Mutations in an antibody Fv modelled against an anti-anti-sigma factor

The target is an anti-anti-sigma factor from Kineococcus: MTSNDAFSGPPGSVDVRLTGDHVVVCLAGEVDAYLGPDLVRCVDQALAARLPVVVEAARVTFMDSTGLGFLARLASRSGERRITLDGAPDVVRHLVHRARLDGMIDFTPAP

The starting Fv, with heavy (H:) and light (L:) chains each numbered sequentially: VH: QVQLVESGPGRVKPSQTLSLTCTVSGDSVSSPGYSWNWIRQPAGKELEWIGRIGPLGRTLYNPSLKSRVTISVDRSKNEFSLTLNSVTAADTAVYFCGRAFGGFELGYWGQGTLVTVSS VL: AIQMTQSPSTLSASVGDRVTITCRASQDIKFFLAWYQQKPGKAPKLLIYDADSLESGVPTRFSGSGSGTEFTLTISSLQPDDFASYYCQQQLEFGTFGRGTKVEIK

Co-folded model of the target and the binder:
């Protein structure tokens, strides 16, 4: 994990909230290694609810292999439940396709 | 067409600061999904990734250079820059700027500029 | 940190030869690997991304294979334009390049 002193500019974010019938994982901004610990925690939180998972990605501006690894881990640990990527911009859609995660992830329209 | 052009002094004295600018045309330094990178190559030697800056201005630096490196962006000029402090002869290299899809996939490179560190 | 070991460092070949270059990562990098071609005095040019996907405009005689820790760049029938240096780059963290392979005429 790179130290916080190595970064400048607004960090990306990951957040988990529970609705009555599903879990929402909100990704925003530049999703990179700075978020590593939060991403691990969010996988655990999202799966613990045993509800369908929706990832809101409309505000993601950048994602590297760290963010892709998060999506892969979330998708693979969801069991028979699929995850939905809501509002994924082209960069995120492209990465998911290249990682061959299409069979595990449903998409809604990009913003 | 996306084009990247490095500019800056070709010679820097030891212990001084190396400063380079990459001028971007055909794309915006704020474009989602891309990062703006500096890479260097000493004569006849390996490519070394220096660092990158993302669309919102977040940076990541090579740990071996981190204490001396700053990358910044000037959105009004559509440029990004490299500053390397306290240079020595070991910093003599061709410096390239590049656009990466995501973190490190460098699909577009400048032609490179030689920087010589000498008295 | 992820270390990239590229072999051979130099390779002598003739036009028409099948050329194989290997890159090994010190840890599992899945498919996060790219290959570049560089001619003297020029910037590198992306050939292969995601270990095995050909960049647009790159001749089909180039191919990539591998995953995890071992990767191969293959040129099926070497052409005069292919005498150059080739670099792998891991794309999981810090974008470390291999040391390069120079493909020379002989």
């Amino acid at each position: 994990m790179t130290s916080n002193d190595a970064f400048s500019g607004p960090p990306g974010s990951v957040d988990v909230r529970l609705t009555g019938d599903h879990v929402v994982v909100c990704l925003a901004g530049e999703v990179d290694a700075y978020l590593g610990p939060d991403l691990v925690r969010c996988v655990d939180q999202a799966l613990a609810a045993r509800l369908p998972v929706v990832v809101e990605a409309a505000r993601v501006t950048f994602m590297d292999s760290t963010g892709l690894g998060f999506l892969a881990r979330l998708a693979s640990r969801s069991g028979e439940r699929r995850i939905t990527l809501d509002g994924a911009p082209d960069v995120v859609r492209h990465l998911v396709h290249r990682a061959r995660l299409d069979g595990m992830i449903d998409f809604t329209p990009a913003p | 067409q996306v084009q990247l052009v490095e500019s800056g002094p070709g010679r820097v004295k030891p212990s001084q600061t190396l400063s380079l600018t990459c001028t971007v045309s055909g794309d915006s330094v704020s474009s989602p999904g891309y990062s703006w990178n500096w890479i260097r190559q000493p004569a006849g030697k390996e490519l070394e990734w220096i660092g990158r800056i993302g669309p919102l201005g977040r940076t990541l630096y090579n740990p071996s250079l981190k204490s001396r490196v700053t990358i910044s962006v000037d959105r009004s000029k559509n440029e990004f820059s490299l500053t390397l402090n306290s240079v020595t002869a070991a910093d003599t290299a061709v410096y390239f700027c590049g656009r990466a899809f995501g973190g490190f996939e460098l699909g577009y490179w400048g032609q490179g500029t030689l920087v010589t560190v000498s008295s | 940190a992820i270390q990239m070991t590229q072999s051979p460092s130099t390779l002598s070949a003739s036009v028409g030869d099948r050329v194989t270059i290997t890159c090994r990562a010190s840890q599992d990098i899945k498919f996060f690997l790219a290959w570049y071609q560089q001619k003297p005095g020029k910037a590198p040019k992306l050939l292969i991304y995601d270990a095995d996907s050909l960049e647009s405009g790159v001749p089909t005689r180039f191919s990539g294979s591998g995953s995890g820790t071992e990767f191969t760049l293959t040129i099926s029938s070497l052409q005069p334009d292919d005498f150059a240096s080739y670099y792998c780059q891991q794309q999981l963290e810090f974008g470390t390049f291999g040391r390069g392979t120079k493909v020379e005429i002989k």

All structures and binding effects described here are model predictions, and experiments might show otherwise.

The first variant combines H:R52K and H:G102T and comes out far behind the starting design in the prediction. Originally, H:Arg52 lies against target Phe62 and forms a salt bridge with Asp64, while H:Gly102 grazes Phe62 and Met63. The variant cannot be placed reliably on the target. Lysine keeps the charge but lacks arginine's flat guanidinium group, and threonine adds a branch close to the target; either could be responsible.

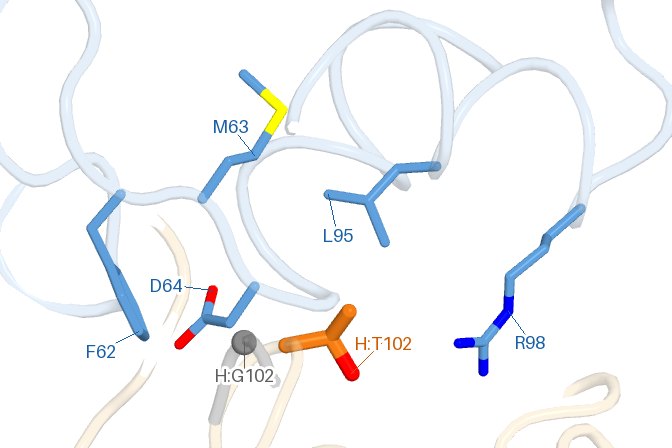
H:G102T near target Phe62, Met63 and Asp64, with the old side chain in gray, the new one in orange and target residues in blue. In every panel, a dashed line is a polar contact in that particular model; some don't hold up in repeat predictions, and the text doesn't count them.

With H:L60N, computed binding goes up sharply, making this the best design so far. H:Leu60, in CDR-H2, only brushes target Thr2 and Phe7, whereas the asparagine rests against Phe7. In CDR-H3, H:Gly103 gains a backbone hydrogen bond with target Met63 and H:Phe104 settles against Asp64 and Ser65, although L:Asp52 loses its salt bridge to Arg100. The benefit may therefore come largely from the way the whole Fv sits.

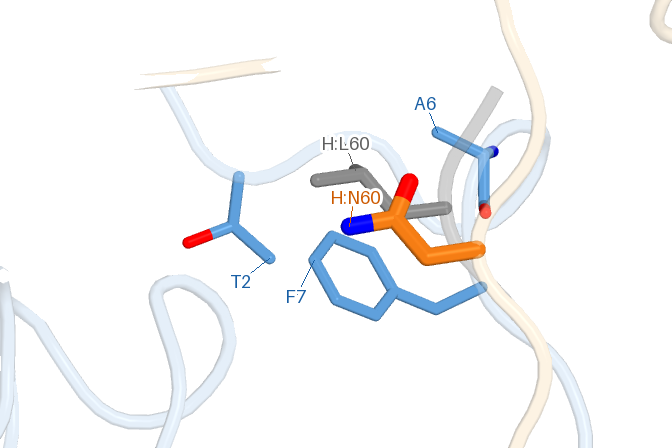
H:L60N with target Thr2, Ala6 and Phe7.

H:S35M sends computed binding steeply down and is discarded. The small H:Ser35 of CDR-H1 sits against target Phe62, and with methionine there the model finds no dependable arrangement of the complex. The space beside the aromatic ring is probably too tight for a long side chain.

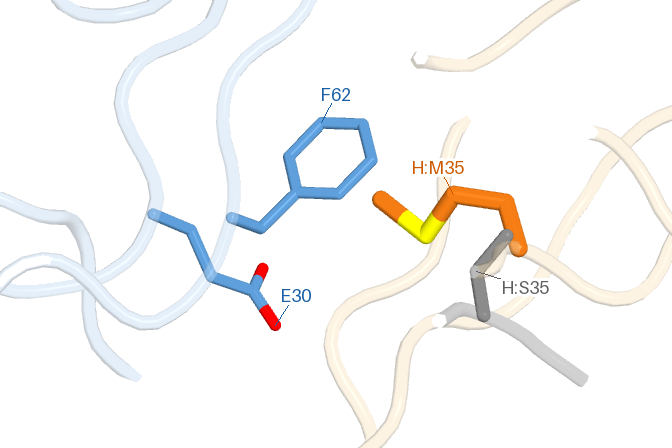
H:S35M with target Glu30 and Phe62.

Pairing H:G57P with H:Y61W leaves the design far behind in the prediction. Before, H:Gly57 skims target Ser8, Gly9 and Glu30, and H:Tyr61 shares a backbone hydrogen bond with Ala6. Neither replacement keeps a consistent contact, and H:Leu56 leaves target Thr61. Proline may distort the CDR-H2 turn, though the bulkier tryptophan could also contribute.

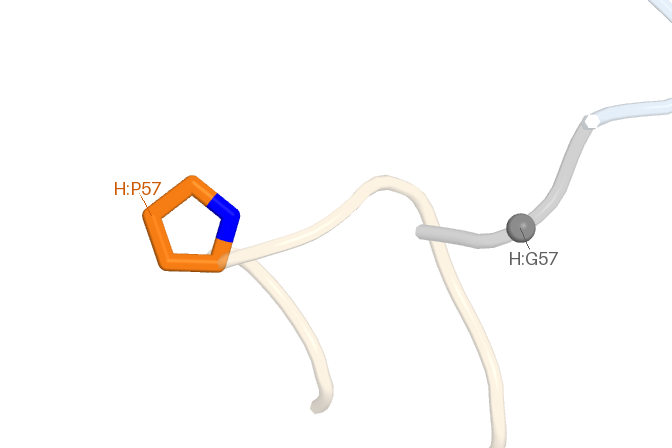
H:G57P, with the old binder laid onto the new pose and no target residue near enough to be drawn.

For H:G54Y with H:G103E, computed binding falls a long way. H:Gly54 had only glancing contact with target Glu30, while H:Gly103 bonded to the backbone of Met63, and the variant has no trustworthy placement. Both sites may lack room for a side chain, and the glutamate would also bring negative charge near target Asp64.

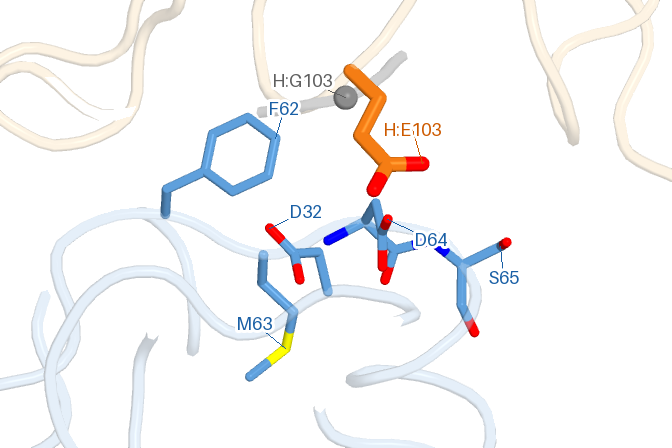
H:G103E, laid onto the earlier design's pose, with target Phe62, Met63, Asp64 and Ser65.

The variant carrying H:L56A and H:F104W comes out behind in the prediction. Alanine preserves the leucine's contacts with target Glu30 but no longer reaches Thr61. H:Phe104 lay against target Asp64, Ser65 and Leu95, whereas tryptophan merely skirts the first two, and the neighbouring bond from H:Gly103 to Met63 disappears. A restored salt bridge from L:Asp52 to Arg100 and a new bond from L:Gln91 to Ser65 apparently do not compensate.

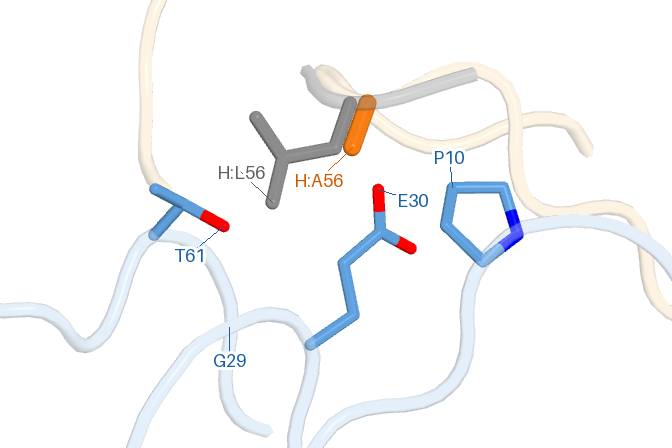
H:L56A with target Pro10, Gly29, Glu30 and Thr61.

H:R58H and L:F32Y together raise computed binding, and both pass into the best design so far. Histidine gives up the arginine's salt bridge to target Asp32, its bond to Gly9 and its contact with Phe7. It instead hydrogen-bonds to Asp32, bonds through its backbone to Glu30 and adds Pro10 to contacts with Pro11 and Tyr34, while H:Gly57 takes over bonding to Gly9. A compact polar ring plausibly suits this mix of rings and acids. L:Tyr32 touches target Ser65 and Leu68 just as phenylalanine did, and the contributions of the two mutations cannot be separated.

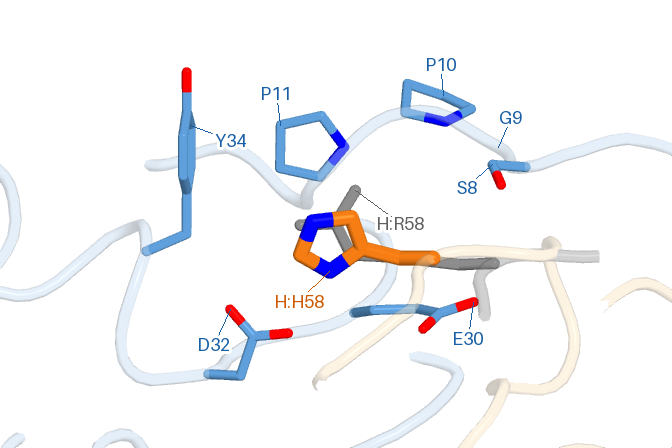
H:R58H with target Gly9, Pro10, Pro11, Glu30, Asp32 and Tyr34.

Computed binding drops heavily with H:P55N and L:F31M. H:Pro55 fits against target Glu30, Thr61 and Phe62; asparagine trades this for a hydrogen bond to Thr61, and H:His58 slips off Pro10. L:Met31 retains the contact with target Ala99, so the loss of proline's rigid, nonpolar ring seems the likelier cause.

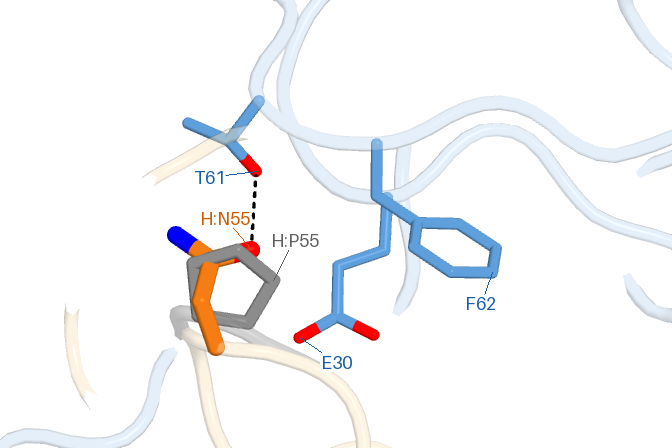
H:P55N with target Glu30, Thr61 and Phe62.

Next, H:N60R with L:L92A falls behind in the prediction. H:Asn60, by now only lightly touching target Asp32, becomes an arginine that hardly reaches Ala33. L:Ala92 keeps the hydrogen bond to target Ser65, which needs only its backbone. H:Phe104 gains target Leu68 and the light chain adds contacts at Ser65 and Arg98, but H:Gly57 loses Gly9 and H:His58 loses Pro10, suggesting a costly loosening of CDR-H2.

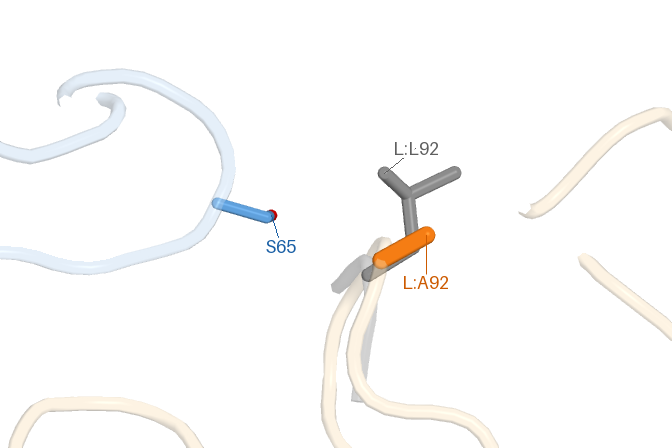
L:L92A with target Ser65.

H:F101Y with H:G102H comes out ahead in the prediction and becomes the best design so far. H:Phe101 lay along the target helix at Val91, His94, Leu95 and Arg98. Tyrosine lets go of Val91 but adds hydrogen bonds to His94 and the Leu95 backbone. Where glycine scarcely met the target, H:His102 fits against Phe62, Val91 and Leu95 and bonds to the backbones of Met63 and Val91. Both rings combine packing with hydrogen bonding, which may explain their joint benefit. Elsewhere, H:Pro32 gains target Val91, H:Ile53 gains Ser8 and framework H:Ser72 gains Phe7, while L:Phe31 draws away from Ala99.

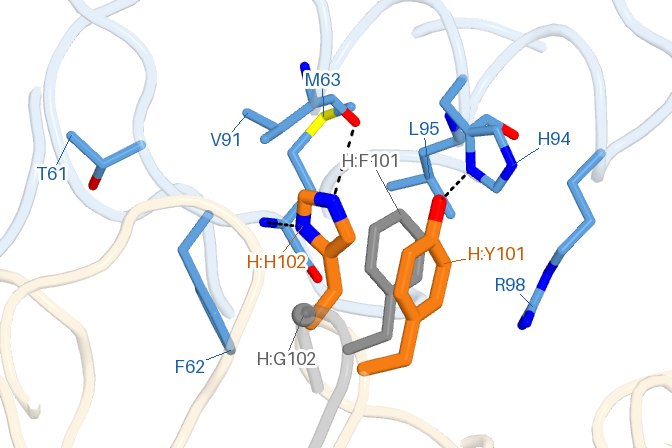
H:F101Y and H:G102H with target Phe62, Met63, Val91, His94, Leu95 and Arg98.

Introducing H:Y101S and L:Y49E brings computed binding far down. Both tyrosines had lain against target Arg98, with H:Tyr101 also holding His94 and Leu95, and without them the model cannot settle on a complex. Glutamate might seem a natural partner for arginine, but H:Glu105 and L:Asp50 already offer that charge, and aromatic cover may matter more.

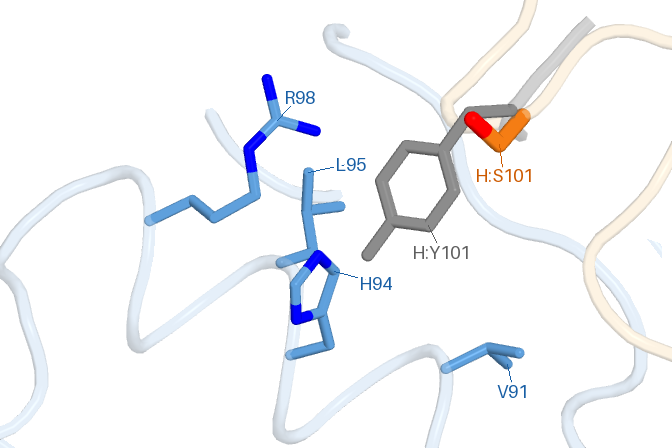
H:Y101S with target Val91, His94, Leu95 and Arg98.

On its own, H:L56Y finishes far behind in the prediction. Tyrosine makes the same contacts with target Glu30 and Thr61 as leucine, so these do not explain the result. However, H:Ile53 loses target Ser8, H:Pro55 loses Thr61 and H:His58 loses Pro10, while L:Phe31 regains Ala99. The larger ring may push the rest of CDR-H2 out of place.

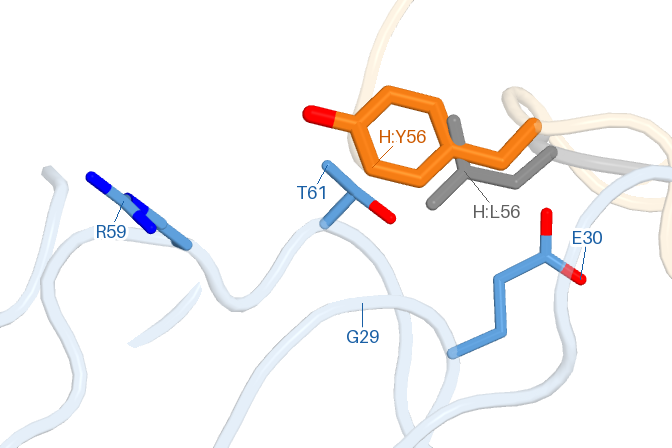
H:L56Y with target Gly29, Glu30, Arg59 and Thr61.

A large fall in computed binding follows H:H102I and L:F31W. Isoleucine touches target Leu95 and Arg98 but abandons Phe62 and Val91 and cannot supply histidine's side-chain hydrogen bonds. The tryptophan reaches target Ala99 more fully and L:Tyr32 gains Leu68, yet H:Pro32, H:Ile53 and H:Pro55 all shed contacts. Extra light-chain packing seems a poor exchange for these losses.

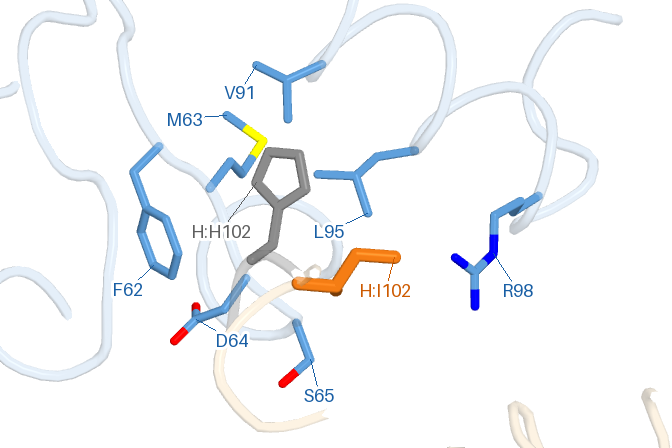
H:H102I with target Phe62, Met63, Val91, Leu95 and Arg98.

The prediction puts H:G57R with H:F104Y far behind. Arginine reaches target Asp5 and keeps the backbone bond to Glu30, but glycine's bond to Gly9 is gone. H:Phe104 nestled among target Asp64, Ser65, Leu68 and Leu95, whereas tyrosine finds no lasting contact, perhaps because its hydroxyl fits poorly beside the leucines. Several neighbouring contacts rearrange, and the harm cannot be assigned to either mutation.

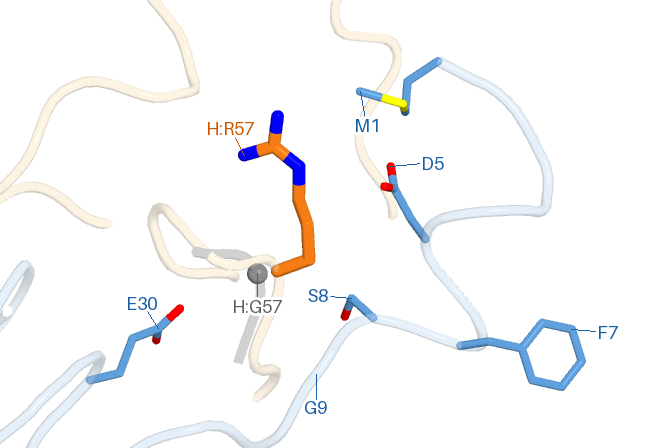
H:G57R with target Asp5, Phe7, Ser8, Gly9 and Glu30.

With H:Y101V and H:H102L, computed binding again goes down markedly. Valine only grazes target Arg98, leucine touches Asp64 and Leu95, and the hydrogen bonds of both rings vanish. The Fv shifts on the target, gaining light-chain contacts at Ala99 and Ser65 but losing heavy-chain ones at Val91, Ser8 and Thr61. Hydrophobicity alone appears insufficient at these positions.

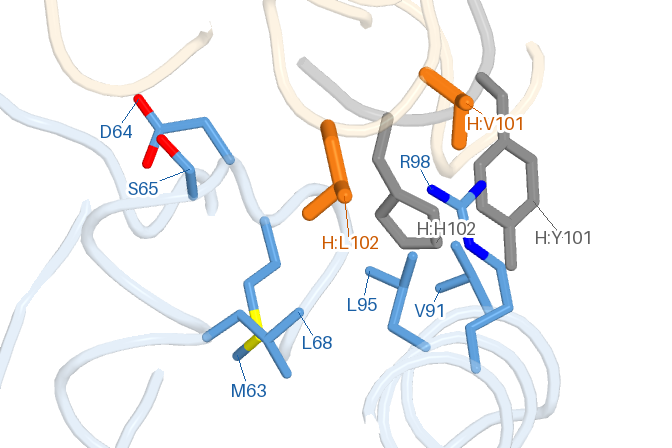
H:H102L and H:Y101V with target Met63, Asp64, Val91, Leu95 and Arg98.

The best design overall carries H:R58H, H:L60N, H:F101Y, H:G102H and L:F32Y. It comes out far ahead of the start in the prediction, with a confidently modelled interface.

Its sequence is: VH: QVQLVESGPGRVKPSQTLSLTCTVSGDSVSSPGYSWNWIRQPAGKELEWIGRIGPLGHTNYNPSLKSRVTISVDRSKNEFSLTLNSVTAADTAVYFCGRAYHGFELGYWGQGTLVTVSS VL: AIQMTQSPSTLSASVGDRVTITCRASQDIKFYLAWYQQKPGKAPKLLIYDADSLESGVPTRFSGSGSGTEFTLTISSLQPDDFASYYCQQQLEFGTFGRGTKVEIK

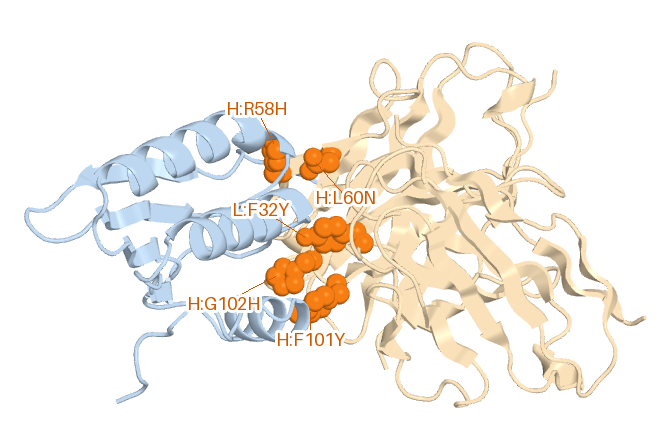
The final complex, with the target in pale blue, the binder in pale orange and side chains that differ from the start as orange spheres.

For this target, the predictions favor polar aromatic rings in CDR-H3: tyrosine at H:101 along target His94, Leu95 and Arg98, and histidine at H:102 between the Phe62–Met63 loop and the helix. Beside them, H:Gly103 bonds to target Met63 and H:Phe104 covers Asp64, Ser65, Leu68 and Leu95. Around target Glu30, Asp32 and Thr61, the favored CDR-H2 has proline at H:55, a medium-sized leucine at H:56, glycine at H:57, and compact hydrogen-bonding residues at H:58 and H:60, both of which reach Asp32 in the final model. Target Phe62 is met by a small H:Ser35 and by H:Arg52, which also pairs with Asp64, while Arg98 is flanked by acids and tyrosines.

The predictions argue against added bulk at H:35 and H:56. With less certainty, since the mutations came in pairs, they also disfavor replacing the glycines at H:54, H:57 and H:103, enlarging H:Phe104, or putting small or aliphatic side chains in place of the rings at H:101 and H:102.